Client: The target is a universal stress protein from Bradyrhizobium.

Target sequence: MDQFHFIDPAEAMMRMGRPTLLVPDHVATLNADRVLVGWKDTREATIAVRNALPFLSRASQVTVVEISTSDEQDTARHRVRDVAKYLQAHAVKCQVDVRVHMAEPDVHQLVRLAKDEGAHLIVTGSYGHSRLGEWMFGGVTRGLLHESPVCVMMSH

Starting binder: PLIIPLPDLENLDDEDLDEWEKDLKKAIKKKVKEFEEDGEKSEKGYQKLLLIAQVLAQYASNIDNEEIIKILYQFLFAALVKIAKDDDDDDD

Backbone model:
């Protein structure tokens, strides 16, 4: 295999076991004034929010969003309101939102939501090798990220 | 994309900080090497080094850990010195 020295970048990121910031090649600076937090009821999402506090505490606006099925919208709203209480305890003022899954992957929906709200930082859990690979190398995801200067902070 | 490793605020000890510093240096070296192979060596390398320094400065500004702050500011100082040195070469 000519790729003996080529390490799968998604697996390498997961092995580091630390938060990472993904910066598209054409982005010159990180703008964390408006932040979109992509929430799921998982340990990874909790860790992501905690690690992002240095950015969240300085932001003028933070939106916590969960994408769920239409029949779970009320439960999802309860969950994101709990996250907002946690953030408020850390002096972060934020708003919450709940959206319904669309035909496209959730990763694409998150990027579109960030663009619509003028958020240039997305904070989310990696949620495993497959999802991390989509953020790093998915053609549609990379195309969407190139439409605005959006960076992605991920934790495991 | 450029991938910037950050210190894990949930696990701050000397071993993790040493490993984070090594991961950060590796990411910088890899990105600089990519620009050298593309023939965009000096200008794009500088832009990415400056971006990394700005990210770490924002991340460290609220961290109440003396060792993290010291390491991040040492990195920021080294980055600024490298930028100043290459500016002299370009102004020649």
């Amino acid at each position: 295999m000519d790729q003996f020295h080529f390490i799968d970048p998604a697996e390498a990121m997961m092995r580091m076991g630390r938060p990472t910031l993904l910066v598209p090649d054409h982005v010159a600076t990180l703008n964390a004034d408006r932040v979109l937090v992509g929430w799921k009821d998982t340990r990874e999402a909790t860790i992501a929010v905690r690690n992002a506090l240095p950015f969240l505490s300085r932001a003028s606006q933070v939106t916590v969003v969960e994408i769920s099925t239409s029949d779970e919208q009320d439960t999802a709203r309860h969950r994101v309101r709990d996250v907002a209480k946690y953030l408020q305890a850390h002096a972060v003022k934020c708003q919450v939102d709940v959206r319904v899954h669309m035909a496209e992957p959730d990763v694409h929906q998150l990027v579109r939501l960030a663009k619509d709200e003028g958020a240039h930082l997305i904070v989310t859990g990696s949620y495993g090798h497959s999802r991390l690979g989509e953020w790093m190398f998915g053609g549609v995801t990379r195309g969407l990220l190139h439409e605005s200067p959006v960076c992605v902070m991920m934790s495991h | 994309p450029l991938i910037i490793p950050l210190p894990d605020l949930e696990n701050l000890d000397d071993e993790d900080l040493d490993e984070w510093e090594k991961d950060l240096k590796k990411a910088i070296k890899k990105k600089v090497k990519e620009f050298e192979e593309d023939g965009e060596k000096s200008e794009k390398g500088y832009q990415k080094l400056l971006l990394i320094a700005q990210v770490l400065a924002q991340y460290a500004s609220n961290i109440d850990n003396e060792e993290i702050i010291k390491i991040l500011y040492q990195f920021l100082f080294a980055a600024l010195v490298k930028i100043a040195k290459d500016d002299d070469d370009d102004d020649d």

Consultant: All structures and binding effects here are computed estimates, untested by experiment.

Client: Is the binder worse after p.Leu6Phe, p.Val55Thr and p.Tyr59Ala? Its loop residue Leu6 touches target Pro19 and Met153; in helix 2, Val55 meets target Leu21 and Leu30, and Tyr59 meets target Pro54 and Phe55.

Consultant: Yes, it is predicted to bind far worse. Phe6 adds target Leu21 and Phe55, but Thr55 leaves both leucines and Ala59 loses Pro54. Weaker hydrophobic packing by the helix may be responsible.

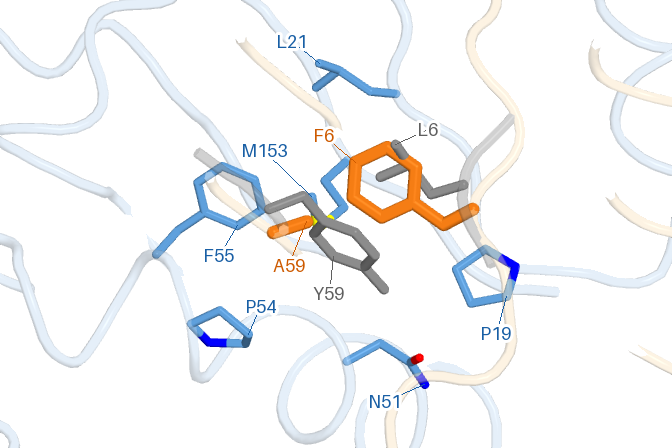
p.Leu6Phe and p.Tyr59Ala near target Pro19, Pro54 and Phe55, with old side chains gray, new ones orange and target residues blue. The close-ups each come from a single predicted structure, whose polar contacts are dashed; the discussion ignores those that don't recur across predictions.

Client: What is the expected effect of p.Ile3Val, p.Glu19Gln and p.Trp20Val? Strand residue Ile3 touches target Met13 and Thr20; in helix 1, Glu19 grazes target Arg18 and Trp20 rests against it.

Consultant: They are expected to diminish binding. Gln19 and Val20 both contact Arg18, but binder Pro5 loses it, and Val3 switches to target Leu22 and Met136. The smaller valines may cover this surface less well.

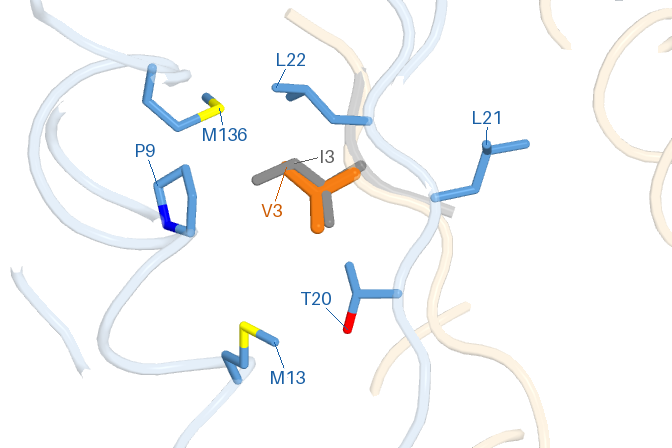
p.Ile3Val near target Met13, Thr20, Leu22 and Met136.

Client: Binder Leu2 makes a backbone hydrogen bond with target Val23, and Ser61 bonds to target Arg58. Does the variant with p.Leu2Pro and p.Ser61Asp bind less well?

Consultant: Yes, far less well in the prediction, which finds no reliable pose. Proline lacks a backbone amide hydrogen and could disrupt strand pairing, though its effect isn't isolated.

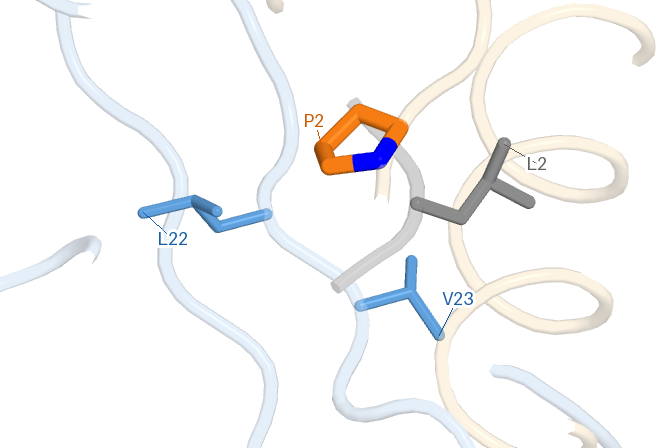
p.Leu2Pro overlaid on the baseline pose, beside target Leu22 and Val23.

Client: Is affinity lost or gained with p.Ile4Ser, p.Lys48Tyr and p.Gln58Ser? Ile4 pairs with and rests against target Leu21. In helix 2, Lys48 hydrogen-bonds to the target backbone at Asp25 and Val27, and Gln58 at Leu30.

Consultant: Predicted affinity falls sharply. The binder cannot be placed with confidence, perhaps because several anchors change at once.

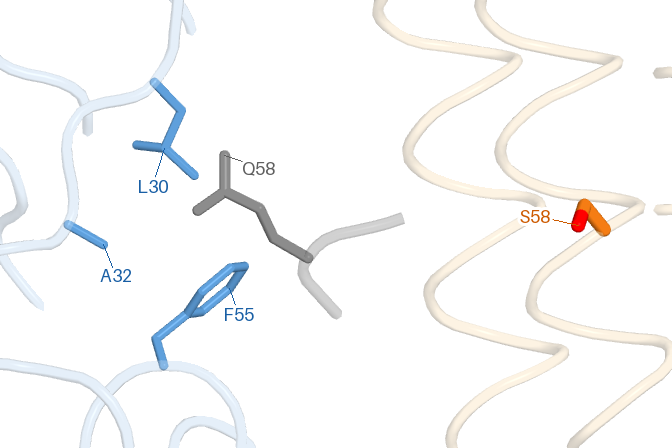
p.Gln58Ser overlaid on the baseline pose, near target Leu30, Ala32 and Phe55.

Client: Does the variant with p.Pro1Glu, p.Glu19Val and p.Gln58Ser outperform the baseline? Pro1 touches target Leu22, Glu19 skims target Arg18, and Gln58 contacts target Leu30 and Phe55.

Consultant: No, modelled binding is on par. Glu1 forms a salt bridge with target Arg142, while Ser58 loses the Leu30 bond. These may cancel, or that bond may be dispensable.

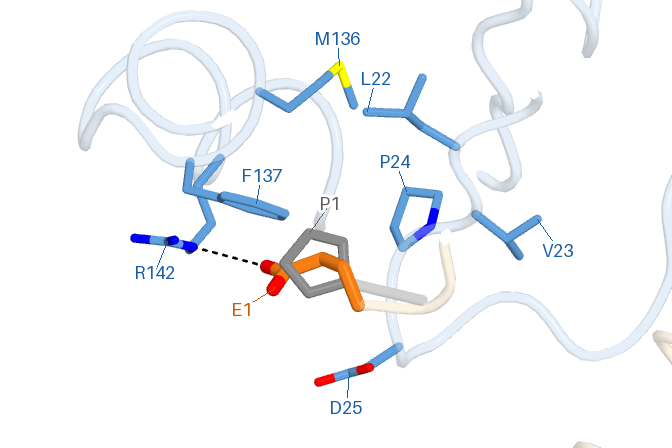
p.Pro1Glu near target Leu22, Asp25 and Arg142.

Client: Is binding worse after p.Pro7Tyr, p.Gln54Leu and p.Gln58Trp? Pro7 only brushes target Pro19 and Asn51, Gln54 grazes target Thr29, and Gln58 bonds to target Leu30.

Consultant: Yes, predicted binding is far worse, with no dependable pose. The bulky rings might crowd the interface, but there are no trustworthy contacts to check.

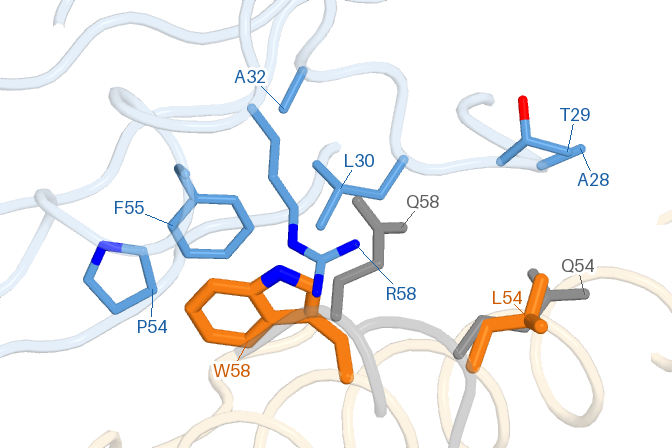
p.Gln58Trp and p.Gln54Leu near target Thr29, Leu30 and Phe55.

Client: What should I expect from p.Ile4Gln and p.Asp23Ala? Ile4 lies against target Leu21, while Asp23 in helix 1 touches target Met16 and forms a salt bridge with target Arg18.

Consultant: Expect greatly diminished binding, and no convincing pose. Both polar replacements of Ile4 accompany this result, suggesting that Leu21 needs a hydrophobic neighbor, although the other changes could contribute.

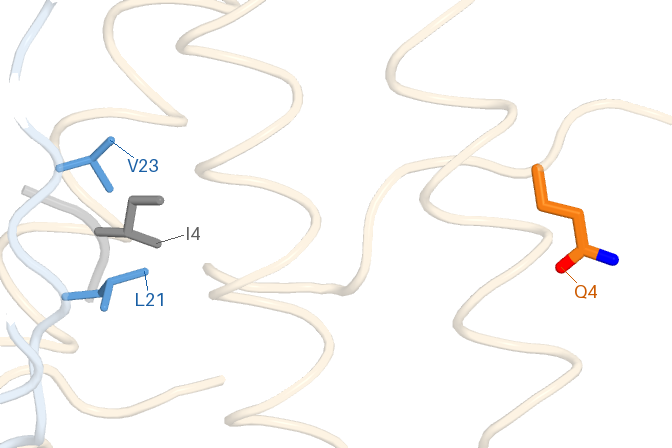
p.Ile4Gln overlaid on the baseline pose, beside target Leu21 and Val23.

Client: Does the variant with p.Leu2Tyr, p.Asp8His and p.Ser61Ala bind less well? The original residues contact target Val23, Pro19 and Arg58, respectively.

Consultant: No, about as well, by prediction. Tyr2 keeps the backbone bond, and His8 adds a hydrogen bond to target Gly17. Ala61 loses Arg58, and binder Ile4 and Leu51 lose some packing, so gains and losses plausibly balance.

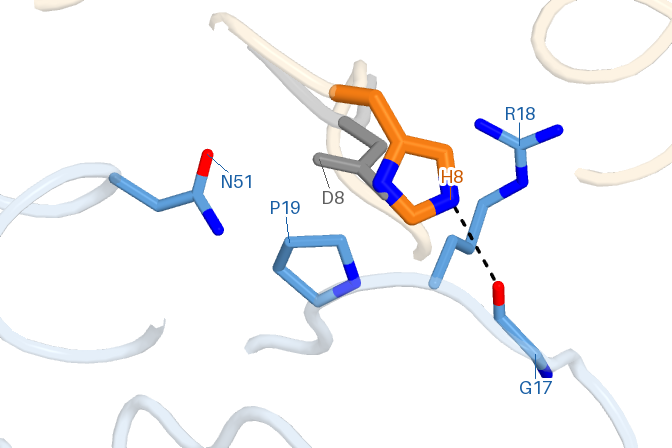
p.Asp8His near target Gly17, Arg18 and Pro19.

Client: Do p.Val55Ala, p.Ser61Glu and p.Asn62Gly lose or gain affinity? Val55 sits against target Leu21 and Leu30; Ser61 and Asn62 hydrogen-bond to target Arg58 and Ser57, respectively.

Consultant: The variant gains predicted affinity and becomes the baseline. Glu61 forms a salt bridge with Arg58, Ala55 keeps Leu30, and Gly62 makes only glancing contact. Binder Gln58 and Ile63 gain packing against target Leu30 and Pro54. Charge pairing and a closer helix fit may both help.

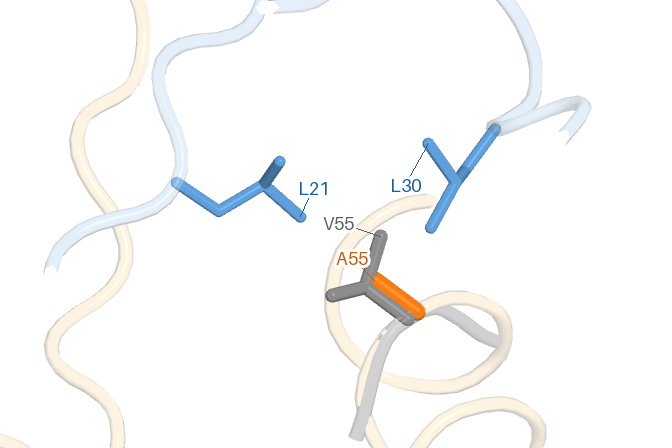
p.Val55Ala beside target Leu21 and Leu30.

Client: Does adding p.Leu9Gln and p.Trp20Gln outperform that new baseline? Loop residue Leu9 lies against target Asn51 and Pro54, and Trp20 against target Arg18.

Consultant: No, it is predicted to underperform by a wide margin. Gln9 keeps the same partners, but Gln20 scarcely reaches Arg18, and binder Pro5 loses it. Polar glutamine probably substitutes poorly for these nonpolar surfaces.

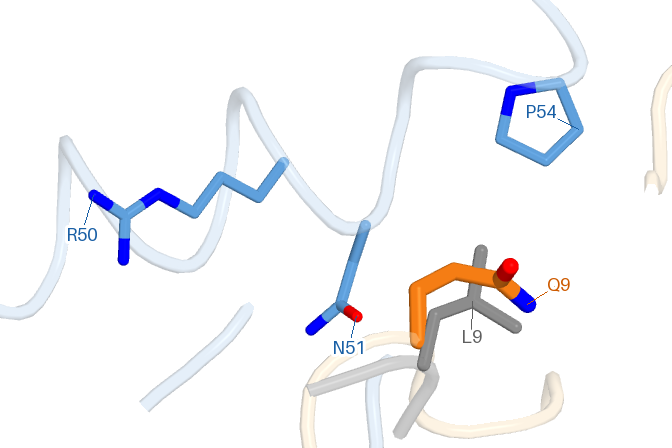
p.Leu9Gln near target Arg50, Asn51 and Pro54.

Client: Is the binder worse after p.Gln54Thr and p.Tyr59Val? Gln54 now rests on target Thr29, while Tyr59 covers target Pro54 and Phe55 and bonds to target Asn51.

Consultant: Yes, modelled binding is worse. Thr54 has no stable partner, Val59 keeps only Phe55, and binder Gln58 loses target Leu30. The shorter side chains seem unable to span the gap.

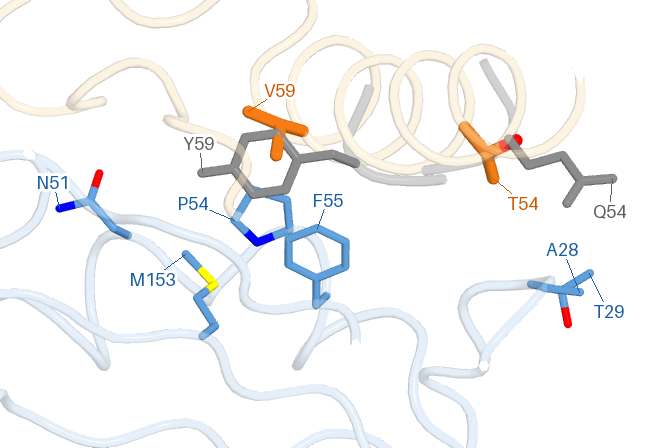
p.Tyr59Val and p.Gln54Thr near target Thr29, Pro54 and Phe55.

Client: What is the expected effect of p.Ile3Met, p.Glu10Gln and p.Ala55Asp? Ile3 touches target Pro9, Met13 and Thr20, loop residue Glu10 forms a salt bridge with target Arg50, and Ala55 touches target Leu30.

Consultant: Binding is expected to drop steeply. Met3 contacts target Thr20 and Leu22, and neutral Gln10 loses the salt bridge. Asp55 bonds to the Leu30 backbone, but placing a charge against that hydrophobic patch is probably costly.

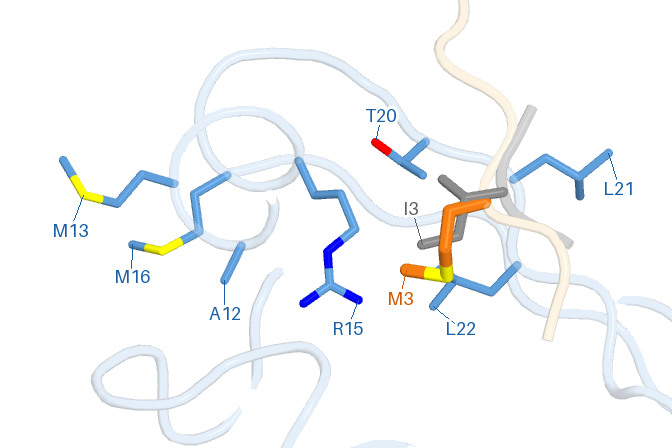
p.Ile3Met near target Met13, Thr20 and Leu22.

Client: Does the variant with p.Pro1Phe, p.Glu10Val and p.Ala55Gly bind less well? The baseline residues meet target Leu22, Arg50 and Leu30, respectively.

Consultant: Yes, less well in the prediction. Phe1 adds target Pro24, Phe137 and Leu145, but Val10 cannot form the salt bridge and Gly55 hardly reaches Leu30. Extra packing at the terminus apparently fails to compensate.

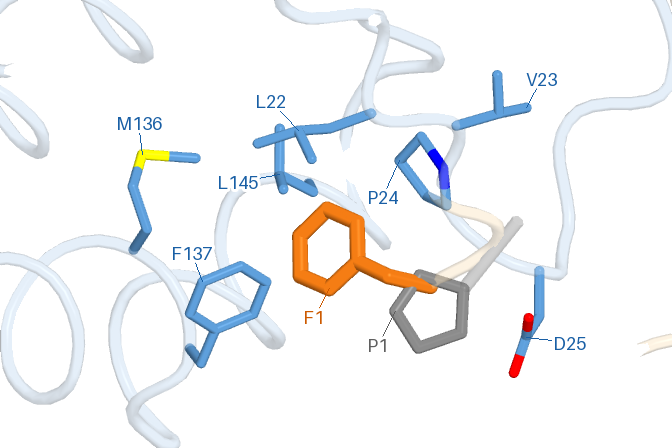
p.Pro1Phe near target Leu22, Pro24, Phe137 and Leu145.

Client: Is affinity lost or gained with p.Pro7Val and p.Glu34Pro? Pro7 skims target Pro19 and Asn51, and Glu34 in helix 1 has no lasting target contact.

Consultant: Neither, according to the prediction. Val7 touches only lightly and Pro34 still lacks a partner, so both positions seem peripheral. The baseline stays.

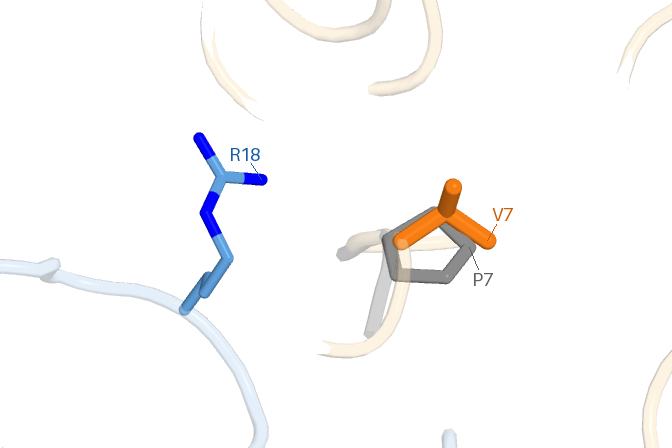
p.Pro7Val beside target Arg18.

Client: Is binding worse after p.Leu6Tyr, p.Glu10Gly and p.Glu19Gln? Leu6 contacts target Pro19 and Met153, Glu10 pairs with target Arg50, and Glu19 brushes target Arg18.

Consultant: Yes, computed binding is worse. Tyr6 adds target Asn51 and Phe55, Gln19 stays marginal, and Gly10 gives up the salt bridge. The pose shifts, and binder Leu51 loses target Val23 and Ala28. The missing charge or the tyrosine hydroxyl could be responsible.

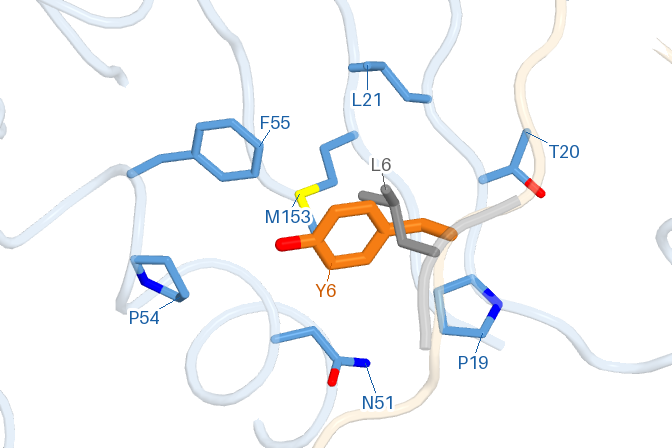
p.Leu6Tyr near target Pro19, Asn51, Phe55 and Met153.

Client: What should I expect from p.Ala55Trp, p.Gln58Met and p.Tyr59Ile? Ala55 and Gln58 both meet target Leu30, and Tyr59 contacts target Asn51, Pro54 and Phe55.

Consultant: Expect much weaker binding. Trp55 reaches further, to target Leu121 and Cys151, and Met58 packs broadly, but the hydrogen bonds from positions 58 and 59 vanish and Ile59 loses Pro54. Despite the added contacts, the bulk may keep the helix from seating well.

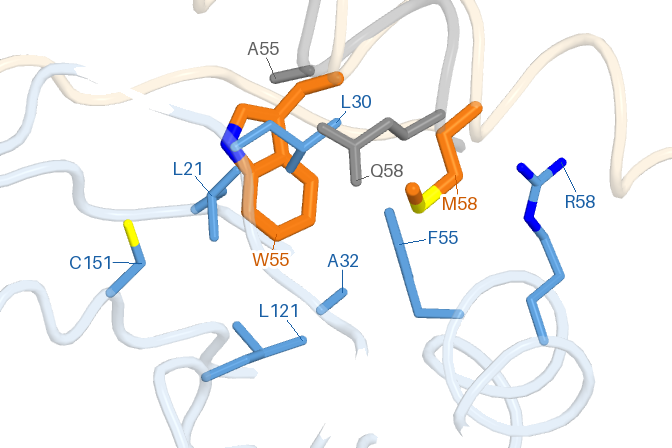
p.Ala55Trp and p.Gln58Met near target Leu30, Phe55, Leu121 and Cys151.

Client: Does the variant with p.Leu6Arg and p.Tyr59Asp bind less well? Leu6 rests against target Pro19 and Met153, and Tyr59 against target Pro54 and Phe55.

Consultant: Yes, far less well by prediction, and no credible pose emerges. Both changes put charges against nonpolar surfaces, which probably cannot repay the cost of shedding water.

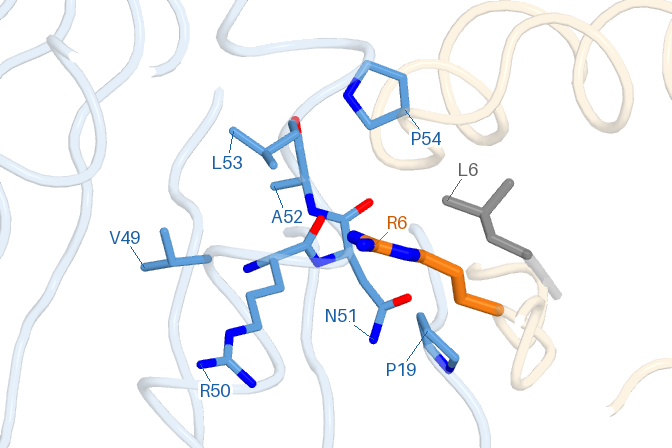
p.Leu6Arg overlaid on the baseline pose, near target Pro19, Asn51 and Pro54.

Client: Do p.Leu6Phe and p.Gln47Arg lose or gain affinity? Leu6 touches target Pro19 and Met153, while Gln47 in helix 2 has no consistent partner.

Consultant: The variant gains predicted affinity, and both changes are kept. Phe6 retains the Pro19 backbone bond and nestles against target Leu21, Phe55 and Met153; Arg47 merely grazes target Ala28. The ring plausibly fills this hydrophobic patch better, though neither change is isolated. That suggests the earlier loss with Phe6 comes from its companions, Thr55 and Ala59.

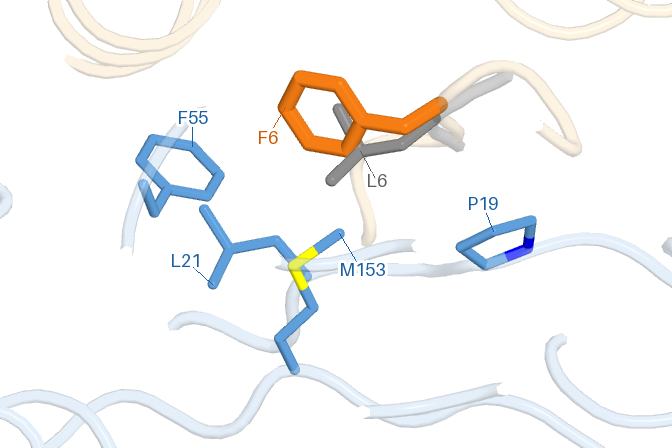
p.Leu6Phe among target Pro19, Leu21, Phe55 and Met153.

Client: Which design is best overall?

Consultant: The one carrying p.Leu6Phe, p.Gln47Arg, p.Val55Ala, p.Ser61Glu and p.Asn62Gly. It is predicted to bind better than the start, with a confidently modelled interface.

Final binder: PLIIPFPDLENLDDEDLDEWEKDLKKAIKKKVKEFEEDGEKSEKGYRKLLLIAQALAQYAEGIDNEEIIKILYQFLFAALVKIAKDDDDDDD

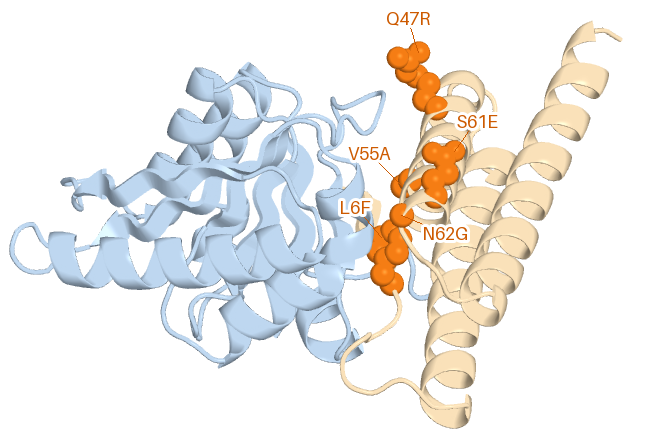
The final complex, with the target pale blue, the binder pale orange and side chains that differ from the start as orange spheres.

Client: What does this target want from a binder?

Consultant: The predictions favor a binder strand and loop that pair with the target backbone at Pro19, Leu21 and Val23, carrying hydrophobic Ile3, Ile4 and Phe6. They also favor nonpolar Leu9 at target Pro54, aromatic Trp20 at target Arg18, small Ala55 at target Leu30, and Tyr59 across target Pro54 and Phe55. Around these, acidic binder residues Glu10, Asp23 and Glu61 pair with target Arg50, Arg18 and Arg58, respectively.

Because the changes come in groups, each preference is an inference. The predictions argue against proline at binder position 2, polar residues at 4, charges at 6, 55 or 59, a bulky residue at 55, and giving up Glu10 or the Tyr59 ring.